# Designing a minibinder against an Hcp1 family effector

The target is an Hcp1 family type VI secretion system effector from Alphaproteobacteria.

Target sequence: MAIYLKFDSVKGSSTTEGFKDQIELNSFQWGAGLGVSSARGGSRTSSEPSVSEITASKVSDKSSQGLFKALLKGEPVGKGTISFTAASKGEAIAYATIDIEDVIVSGFSMSSGGDFPSESISLNFTKFDFVWIGRNDQQEGDPVHLIYDLETNKVNG

Starting binder sequence: SAEERLIKRMARLVNEVIQEMAGKPQSRETMRSFRRFVAMFFRYLDGEASAADVARELRVFLRVIKNDPNLGKFYPGLLEIYRELRRRQ

Computed backbone of the complex, before any changes:
């Protein structure tokens, strides 16, 4: 299974059919939390959710310079698409995507123990569209777009 | 082989459709038909479904996107794949 990150403005080194010039990720971390407090009067309260930046690791490739340059200049890279793929008969096929908007590269680090370098990146964004396509038809029917605007806290899905 | 080339083309077009839909919410009907087509394609690759099974689901998706202003551009390529799948009967 492989994870691909696409930015129109920054090309990676992938040669995989359907994902050429995308950035191959070795790991992906993303989440959200909701603070929930229990009042002694038997009532629970919650804060608004806090959606994390996406963090990912990758092997150094031709995207590294463009990502670091974007960070150093404080320039947005625009829209990004993360594709989660499964391999079947040698073909990578996406089963889920995350589209992110107004992306800023907020972190970049490079490390090596003497081998080919690896990198960690952090991505800040203002809106996402999480699409689950799946690999089987276990549930029929429902649309699978989950959209969240971090600036307005509006959920559509 | 011809089958390998068909699978490669189908996978490419499926991924292109997915990437085109990113950030552009689609109708419930569109997402439902696409999900069914992709699920059947995975079953075909796993040896659990026939070319006819995939063609049947692809035909439904083709009808949905034929006049779609965004996804209609994929109709000709997917129609060619549909025709090839039928020939494998």
């Amino acid at each position: 299974m492989a994870i691909y990150l696409k930015f129109d403005s920054v090309k990676g080194s992938s040669t995989t059919e359907g994902f050429k010039d995308q950035i191959e990720l070795n790991s992906f971390q993303w989440g959200a939390g909701l603070g929930v407090s229990s009042a002694r009067g038997g009532s629970r309260t919650s804060s608004e959710p806090s959606v994390s930046e996406i963090t990912a690791s990758k092997v150094s490739d031709k995207s590294s310079q463009g990502l670091f340059k974007a960070l150093l200049k404080g320039e947005p890279v625009g829209k990004g698409t993360i594709s989660f793929t499964a391999a079947s008969k040698g073909e990578a096929i996406a089963y889920a995507t995350i589209d992110i908007e107004d992306v800023i590269v907020s972190g970049f680090s490079m490390s090596s123990g003497g081998d080919f370098p690896s990198e960690s990146i952090s991505l800040n964004f203002t809106k996402f569209d999480f699409v689950w396509i799946g690999r089987n038809d276990q549930q029929e029917g429902d649309p699978v777009h989950l959209i969240y605007d971090l600036e307005t806290n509006k959920v559509n899905g | 082989s011809a089958e390998e080339r068909l699978i490669k083309r189908m996978a490419r077009l499926v991924n292109e459709v997915i990437q085109e839909m990113a950030g552009k919410p689609q109708s419930r009907e569109t997402m439902r038909s696409f999900r069914r087509f992709v699920a059947m394609f995975f079953r075909y690759l796993d040896g659990e479904a026939s070319a006819a099974d995939v063609a049947r689901e692809l035909r439904v998706f083709l009808r949905v996107i034929k006049n779609d202003p965004n996804l209609g551009k994929f109709y000709p390529g997917l129609l060619e794949i549909y025709r090839e799948l039928r020939r494998r009967q």

All structures and binding effects here come from computation, not measurement.

## 1. Ala11Met + Lys24Leu

Let's talk about Ala11Met + Lys24Leu. The pair is predicted to hurt binding badly relative to the starting design, our first baseline. In binder helix 1, Ala11 sits against target Glu91 and Ile93, whereas methionine meets target Ser88 and Glu91. Loop position 24 only grazes the target either way. Binder Gly23 also loses its backbone hydrogen bond to target Asp129, so the extra bulk may shift the fit.

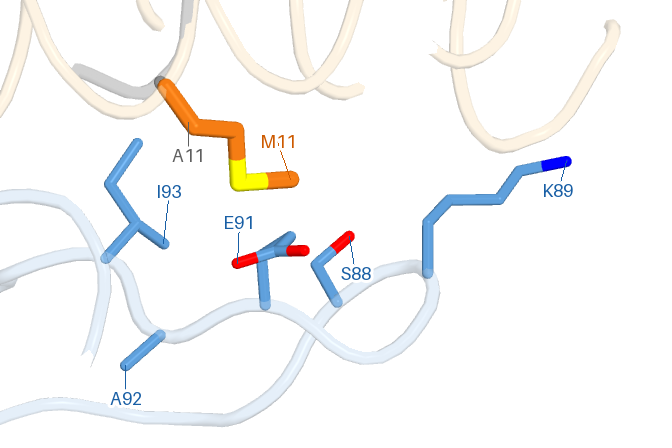
Ala11Met, with the old side chain gray, the new one orange, and target residues including Ser88, Glu91 and Ile93 blue. Here and below, any dashes link polar atoms that lie close in one sampled model; the description keeps to bonds found in a majority of the models.

## 2. Asn15Phe + Gln19Leu

Engineered into the baseline, Asn15Phe + Gln19Leu greatly loosens predicted binding. In helix 1, binder Asn15 hydrogen-bonds to the backbone of target Ala92 and Ala94, and binder Gln19 to target Gln22 and the Gly18 backbone. Hydrophobic side chains cannot make these bonds, which may be why the mutant has no reliable modelled placement.

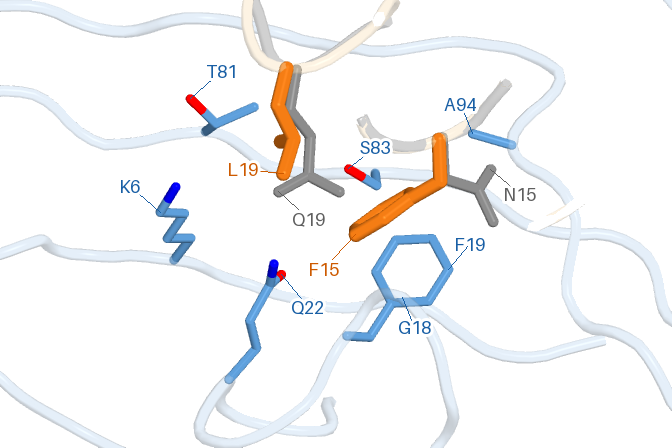
Asn15Phe + Gln19Leu overlaid on the baseline pose, near target Gly18, Phe19, Gln22 and Ala94.

## 3. Ala22Lys + Leu45Arg

The Ala22Lys + Leu45Arg mutant is compared with the baseline, and its predicted binding is far worse. The binder's loop residue Ala22 normally touches target Asp99, while Leu45 in helix 2 rests against target Ser88 and Lys89. Long, positive side chains may fit poorly, but the mutant's position is too uncertain to tell.

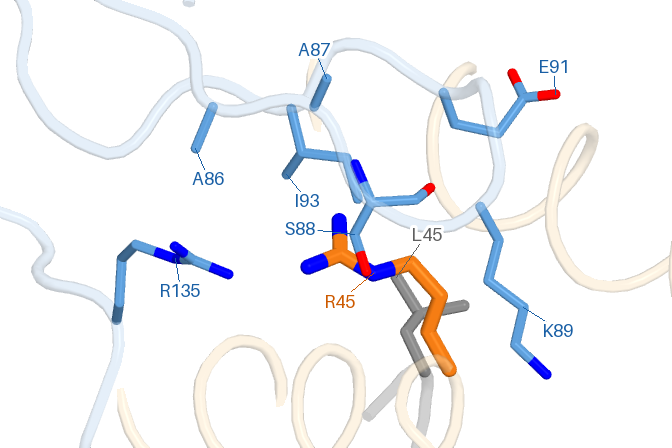
Leu45Arg overlaid on the baseline pose, near target Ser88, Lys89 and Arg135.

## 4. Asn15Val + Gln26Thr

The complex with the Asn15Val + Gln26Thr mutant is predicted to be much weaker than the baseline's, and no dependable arrangement emerges. Binder Gln26, in a loop, only brushes target His145. The likelier cause is therefore at position 15, where valine lacks the amide that bonds to the target backbone and is also a poor helix former.

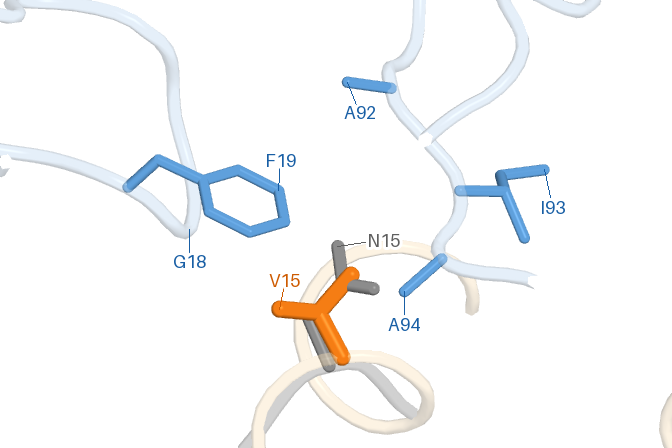
Asn15Val beside target Phe19, Ala92 and Ala94.

## 5. Arg28Glu + Leu45Tyr

Where Arg28Glu + Leu45Tyr is made, the binder's predicted affinity drops steeply. Both sites are in helix 2: Arg28 has no lasting target contact, while Leu45 meets target Ser88 and Lys89. The mutant cannot be placed with confidence, so contacts do not reveal whether the charge reversal or the larger ring is responsible.

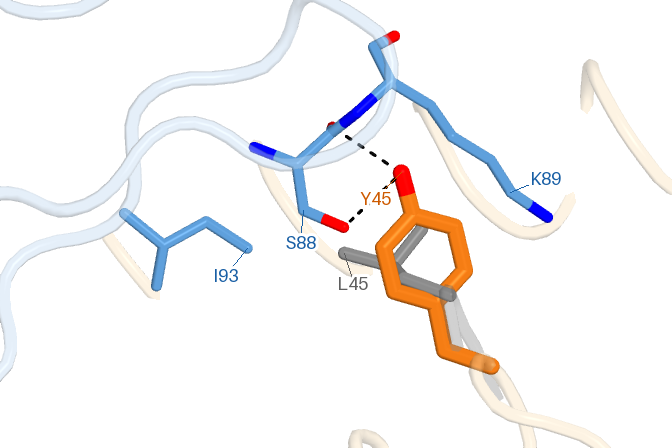
Leu45Tyr beside target Ser88, Lys89 and Ile93.

## 6. Leu45Asp + Asp46Phe

The Leu45Asp + Asp46Phe mutant's engagement with the target is expected to fade sharply. In helix 2, a short acid replaces the leucine lying against target Ser88 and Lys89, and a hydrophobic ring goes to a position that hardly reaches target Ser88. Lost leucine packing is a plausible cause, though there is no trustworthy model of this complex.

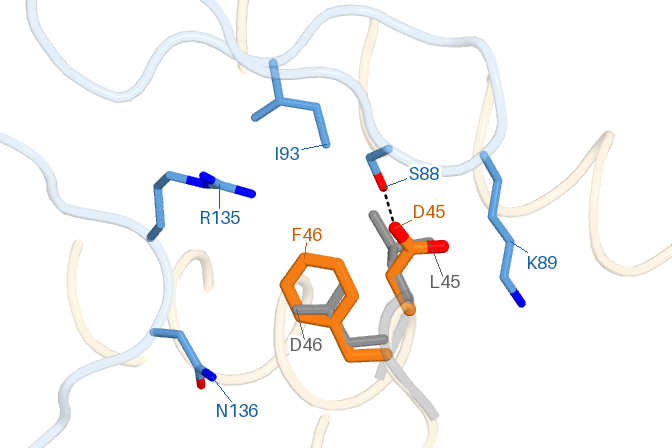
Leu45Asp + Asp46Phe near target Ser88, Lys89 and Arg135.

## 7. Lys24Thr + Leu78Phe

Let's talk about Lys24Thr + Leu78Phe. The pair helps predicted binding, and both mutations enter the baseline. Binder position 24 still only skims target Asp129 and His145, and position 78 in helix 4 makes no steady contact before or after. Elsewhere, binder Ile18 gains packing against target Thr97, and binder Gln19 against target Phe19. The benefit may be indirect, through how helix 1 sits, and neither mutation can be credited alone.

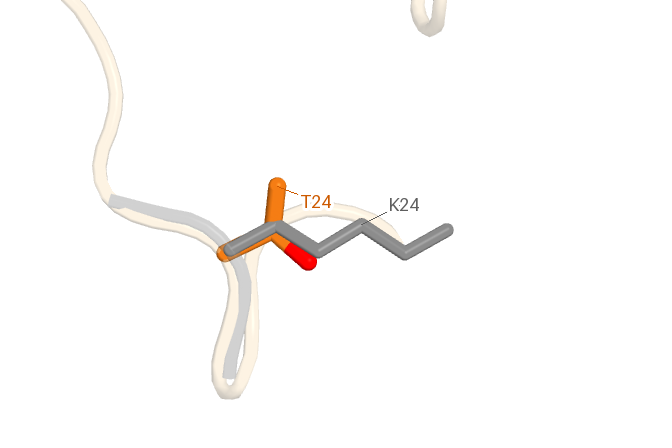
Lys24Thr, with no target residue close enough to draw.

## 8. Met31Gly + Phe41Val

Engineered into the new baseline, Met31Gly + Phe41Val severely loosens modelled binding. Both mutations shrink helix 2 side chains. Position 31 loses its packing against target His145, and valine at 41 scarcely reaches target Ile93, which phenylalanine covers. Reduced hydrophobic contact probably contributes, and glycine may also destabilize the helix.

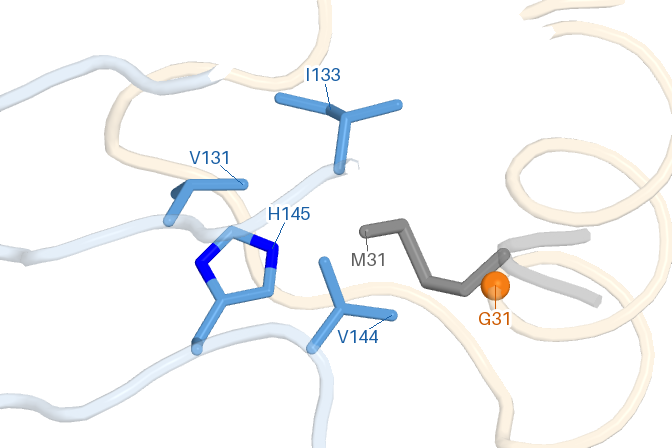
Met31Gly near target Val131, Ile133, Val144 and His145.

## 9. Thr30Ala + Val38Tyr

Set against the baseline, the Thr30Ala + Val38Tyr mutant is predicted to bind better, and both mutations are carried forward. In binder helix 2, Val38 touches target Ile133. Tyrosine keeps that contact, adds target Ile93, and hydrogen-bonds to the backbone of target Ala94 and Gly134. A ring with a polar tip suits this mix of hydrophobic side chains and accessible backbone. Binder position 30 makes no steady contact either way, so tyrosine is the likelier contributor, although it is not tested alone.

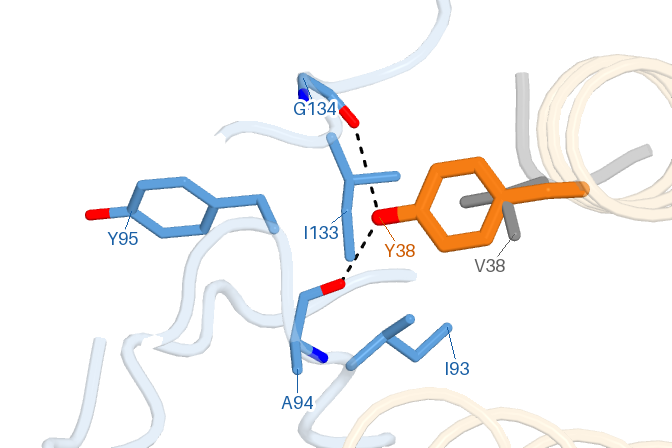
Val38Tyr among target Ile93, Ala94, Ile133 and Gly134.

## 10. Phe42Val + Val64Ile

The complex with the Phe42Val + Val64Ile mutant is predicted to be about as tight as the updated baseline's, and neither mutation is kept. Binder Phe42 in helix 2 lies against target Ser88 and Ile93, which valine only grazes. Position 64 in helix 3 stays out of the interface. The ring at 42 seems dispensable, unless the isoleucine compensates for it.

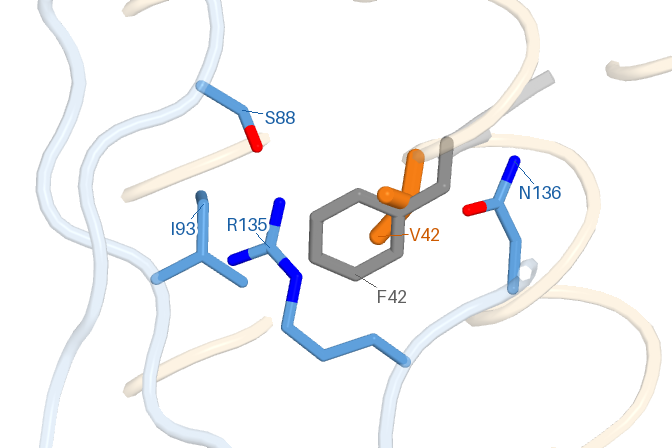
Phe42Val near target Ser88, Ile93 and Arg135.

## 11. Pro25Arg + Asn67Asp

Where Pro25Arg + Asn67Asp is made, computed affinity is roughly preserved, and the baseline stands. Both sites lie in binder loops. Arginine gives up proline's contact with target His145, while position 67 has no stable target partner in either form. The proline contact therefore appears to contribute little.

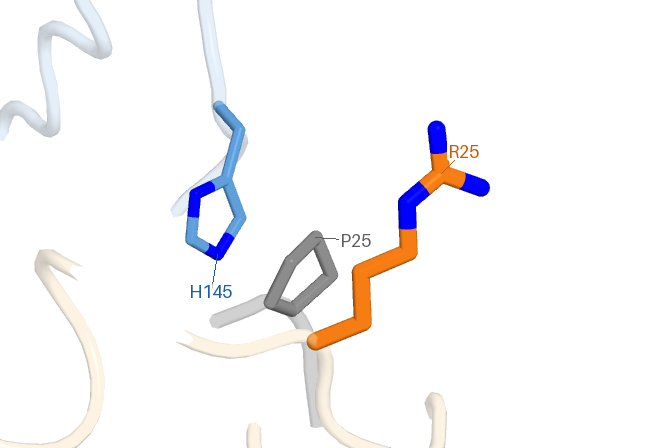
Pro25Arg beside target His145.

## 12. Asn15Leu + Gln19His

The Asn15Leu + Gln19His mutant's predicted engagement with the target falls far below the baseline's. Leucine rests against target Gly18 and Phe19 but loses asparagine's bonds to the backbone of target Ala92 and Ala94. Histidine gives up glutamine's bonds to target Gly18 and Gln22, merely brushing target Lys6 and Thr81. Leucine is close to asparagine in size, which suggests that filling the space cannot replace this polar network.

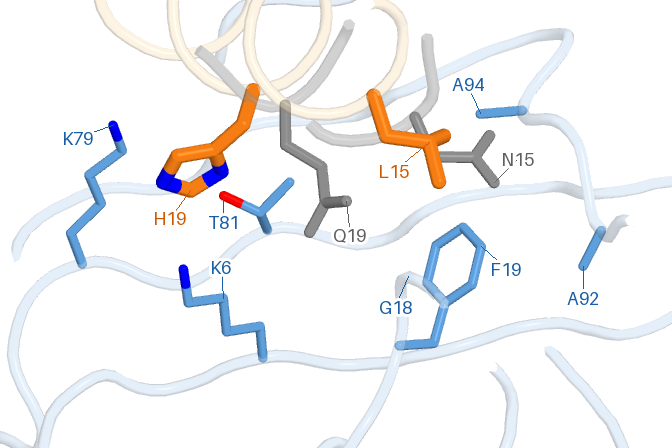
Asn15Leu + Gln19His near target Lys6, Gly18, Phe19, Thr81 and Ala94.

## 13. Glu16Asp + Leu45Tyr

Let's talk about Glu16Asp + Leu45Tyr. The pair hurts predicted binding. Tyrosine packs against target Ser88 and Lys89 and hydrogen-bonds to their backbone, where the baseline's leucine packs only against Lys89. However, binder Lys8 loses its salt bridge to target Glu91, and binder Phe42 its contact with target Ser88. Binder position 16 has no steady target contact, but aspartate may destabilize helix 1. These costs could outweigh the local gains.

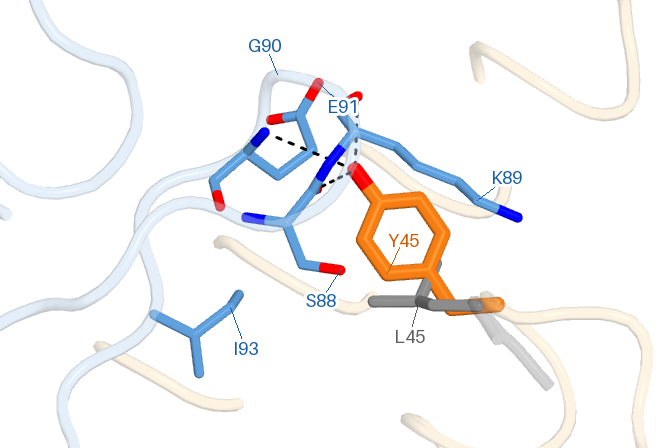
Leu45Tyr with target Ser88, Lys89, Gly90 and Glu91.

## 14. Gln19His + Arg35Leu

Engineered into the baseline, Gln19His + Arg35Leu greatly loosens predicted binding and leaves the binder's placement unresolved. Binder Arg35 in helix 2 normally hydrogen-bonds to the backbone of target Ile133 and Gly141 and lies against target Pro143. Leucine's side chain cannot supply those bonds. With Gln19 also replaced, both helices probably lose a polar anchor.

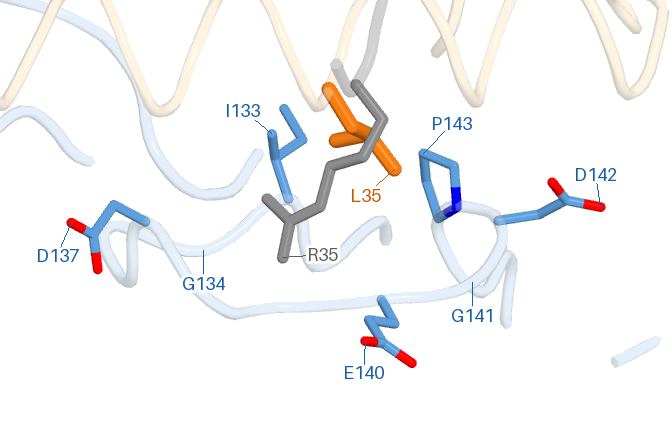
Arg35Leu near target Ile133, Gly141 and Pro143.

## 15. Ile7Lys + Asp46Lys

The Ile7Lys + Asp46Lys mutant is compared with the baseline, and its computed binding is worse. In helix 1, position 7 loses a faint contact with target Glu91, and the lysine forms no salt bridge. Binder Lys46 only skims target Ser88 and Lys89, while binder Ala11 loses its packing against target Ile93. Repulsion from target Lys89 is possible, but these contacts do not settle the cause.

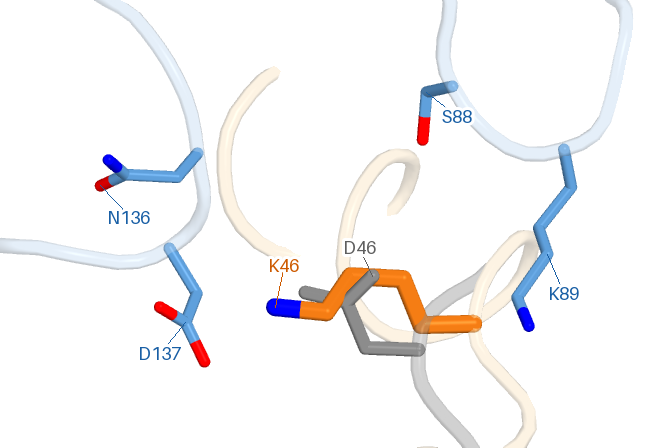
Asp46Lys near target Ser88, Lys89 and Asp137.

## 16. Asn15Phe + Pro25His

The complex with the Asn15Phe + Pro25His mutant is predicted to be far less tight than the baseline's, with no well-defined geometry. Binder Pro25 touches target His145 but tolerates replacement in mutant 11. Suspicion thus falls on position 15, where a bulky ring replaces the amide that bonds to the target backbone.

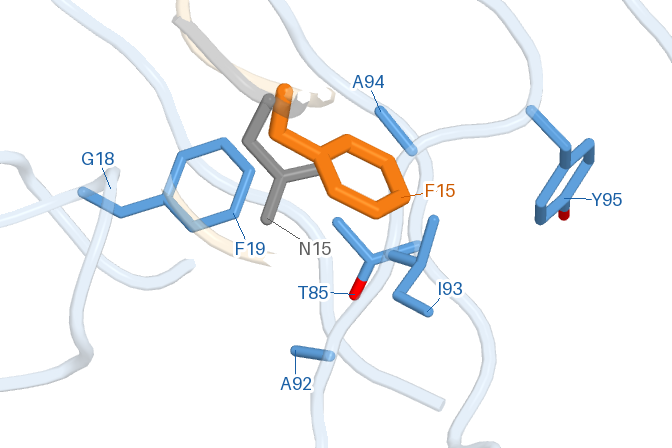
Asn15Phe overlaid on the baseline pose, near target Phe19, Ala92 and Ala94.

## 17. Gln19His + Leu45Trp

Where Gln19His + Leu45Trp is made, predicted affinity declines. Tryptophan spreads beyond leucine's reach to cover target Ser88, Lys89, Glu91 and Ile93. Histidine, however, keeps none of glutamine's contacts with target Gly18, Phe19 and Gln22, and binder Lys8 and Arg12 lose packing against target Glu17. The wider contact on helix 2 apparently fails to offset the losses on helix 1.

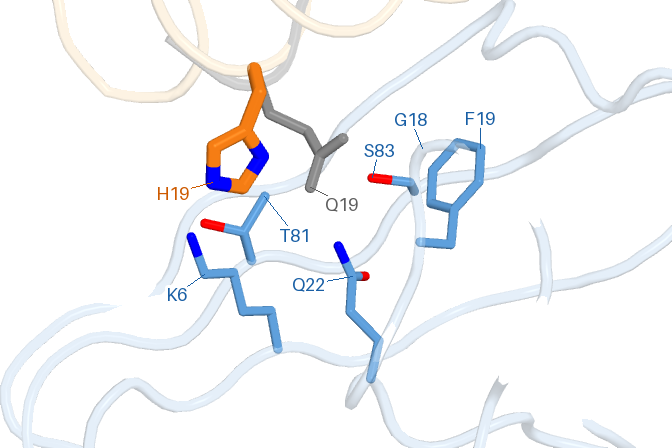
Gln19His near target Gly18, Phe19 and Gln22.

## 18. Arg12Asn + Met21Glu

The Arg12Asn + Met21Glu mutant's engagement with the target is expected to weaken. In helix 1, asparagine still touches target Glu17 and adds a hydrogen bond to the target's Gly18 backbone, but arginine's salt bridge to Glu17 is gone. Glutamate packs against and hydrogen-bonds to target His145, which methionine hardly reaches. The lost charge pair may matter more than the new bonds, though the mutations are not separated.

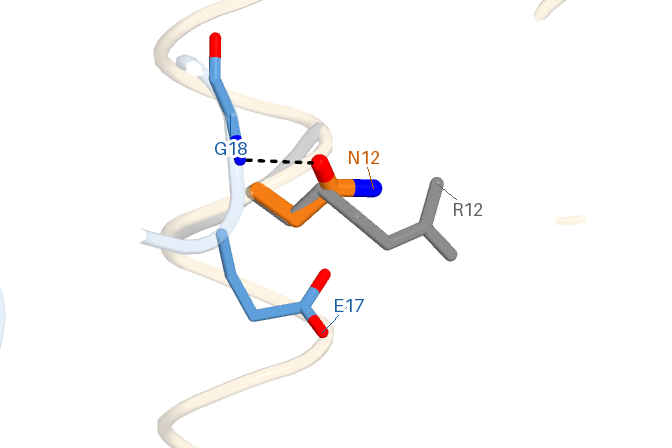
Arg12Asn beside target Glu17 and Gly18.

## The final design and what the target wants

The best design is mutant 9, which carries Lys24Thr + Thr30Ala + Val38Tyr + Leu78Phe and is predicted to bind far better than the start.

Final binder sequence: SAEERLIKRMARLVNEVIQEMAGTPQSREAMRSFRRFYAMFFRYLDGEASAADVARELRVFLRVIKNDPNLGKFYPGFLEIYRELRRRQ

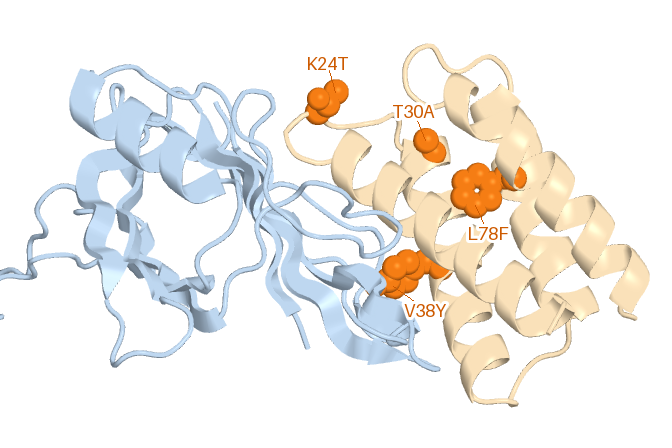
The whole final complex, with the target pale blue, the binder pale orange, and side chains that differ from the start as orange spheres.

On binder helix 1, the predictions favor amides at positions 15 and 19. Asn15 bonds to the backbone of target Ala92 and Ala94, and binder Gln19 to target Gly18 and Gln22. Every mutant replacing either fares worse, though each carries a second mutation. More tentatively, the predictions favor a small residue at 11 and positive side chains at 8 and 12, facing target Glu91 and Glu17 respectively.

On helix 2, they favor tyrosine at 38, spanning target Ile93 and Ile133 while bonding to nearby backbone. They also support keeping binder Arg35 for its hydrogen bonds, and Met31, Phe41 and Leu45 for packing. Binder positions 25 and 42 look more forgiving.

The predictions argue against trading backbone-binding polar residues for hydrophobic ones, shrinking positions 31 and 41 together, or putting a charge at 45. Larger rings at 45 can add contacts, but no mutant carrying one improves predicted binding. New contacts are favored when the existing hydrogen bonds of Asn15 and Gln19, and the salt bridges beside them, stay intact.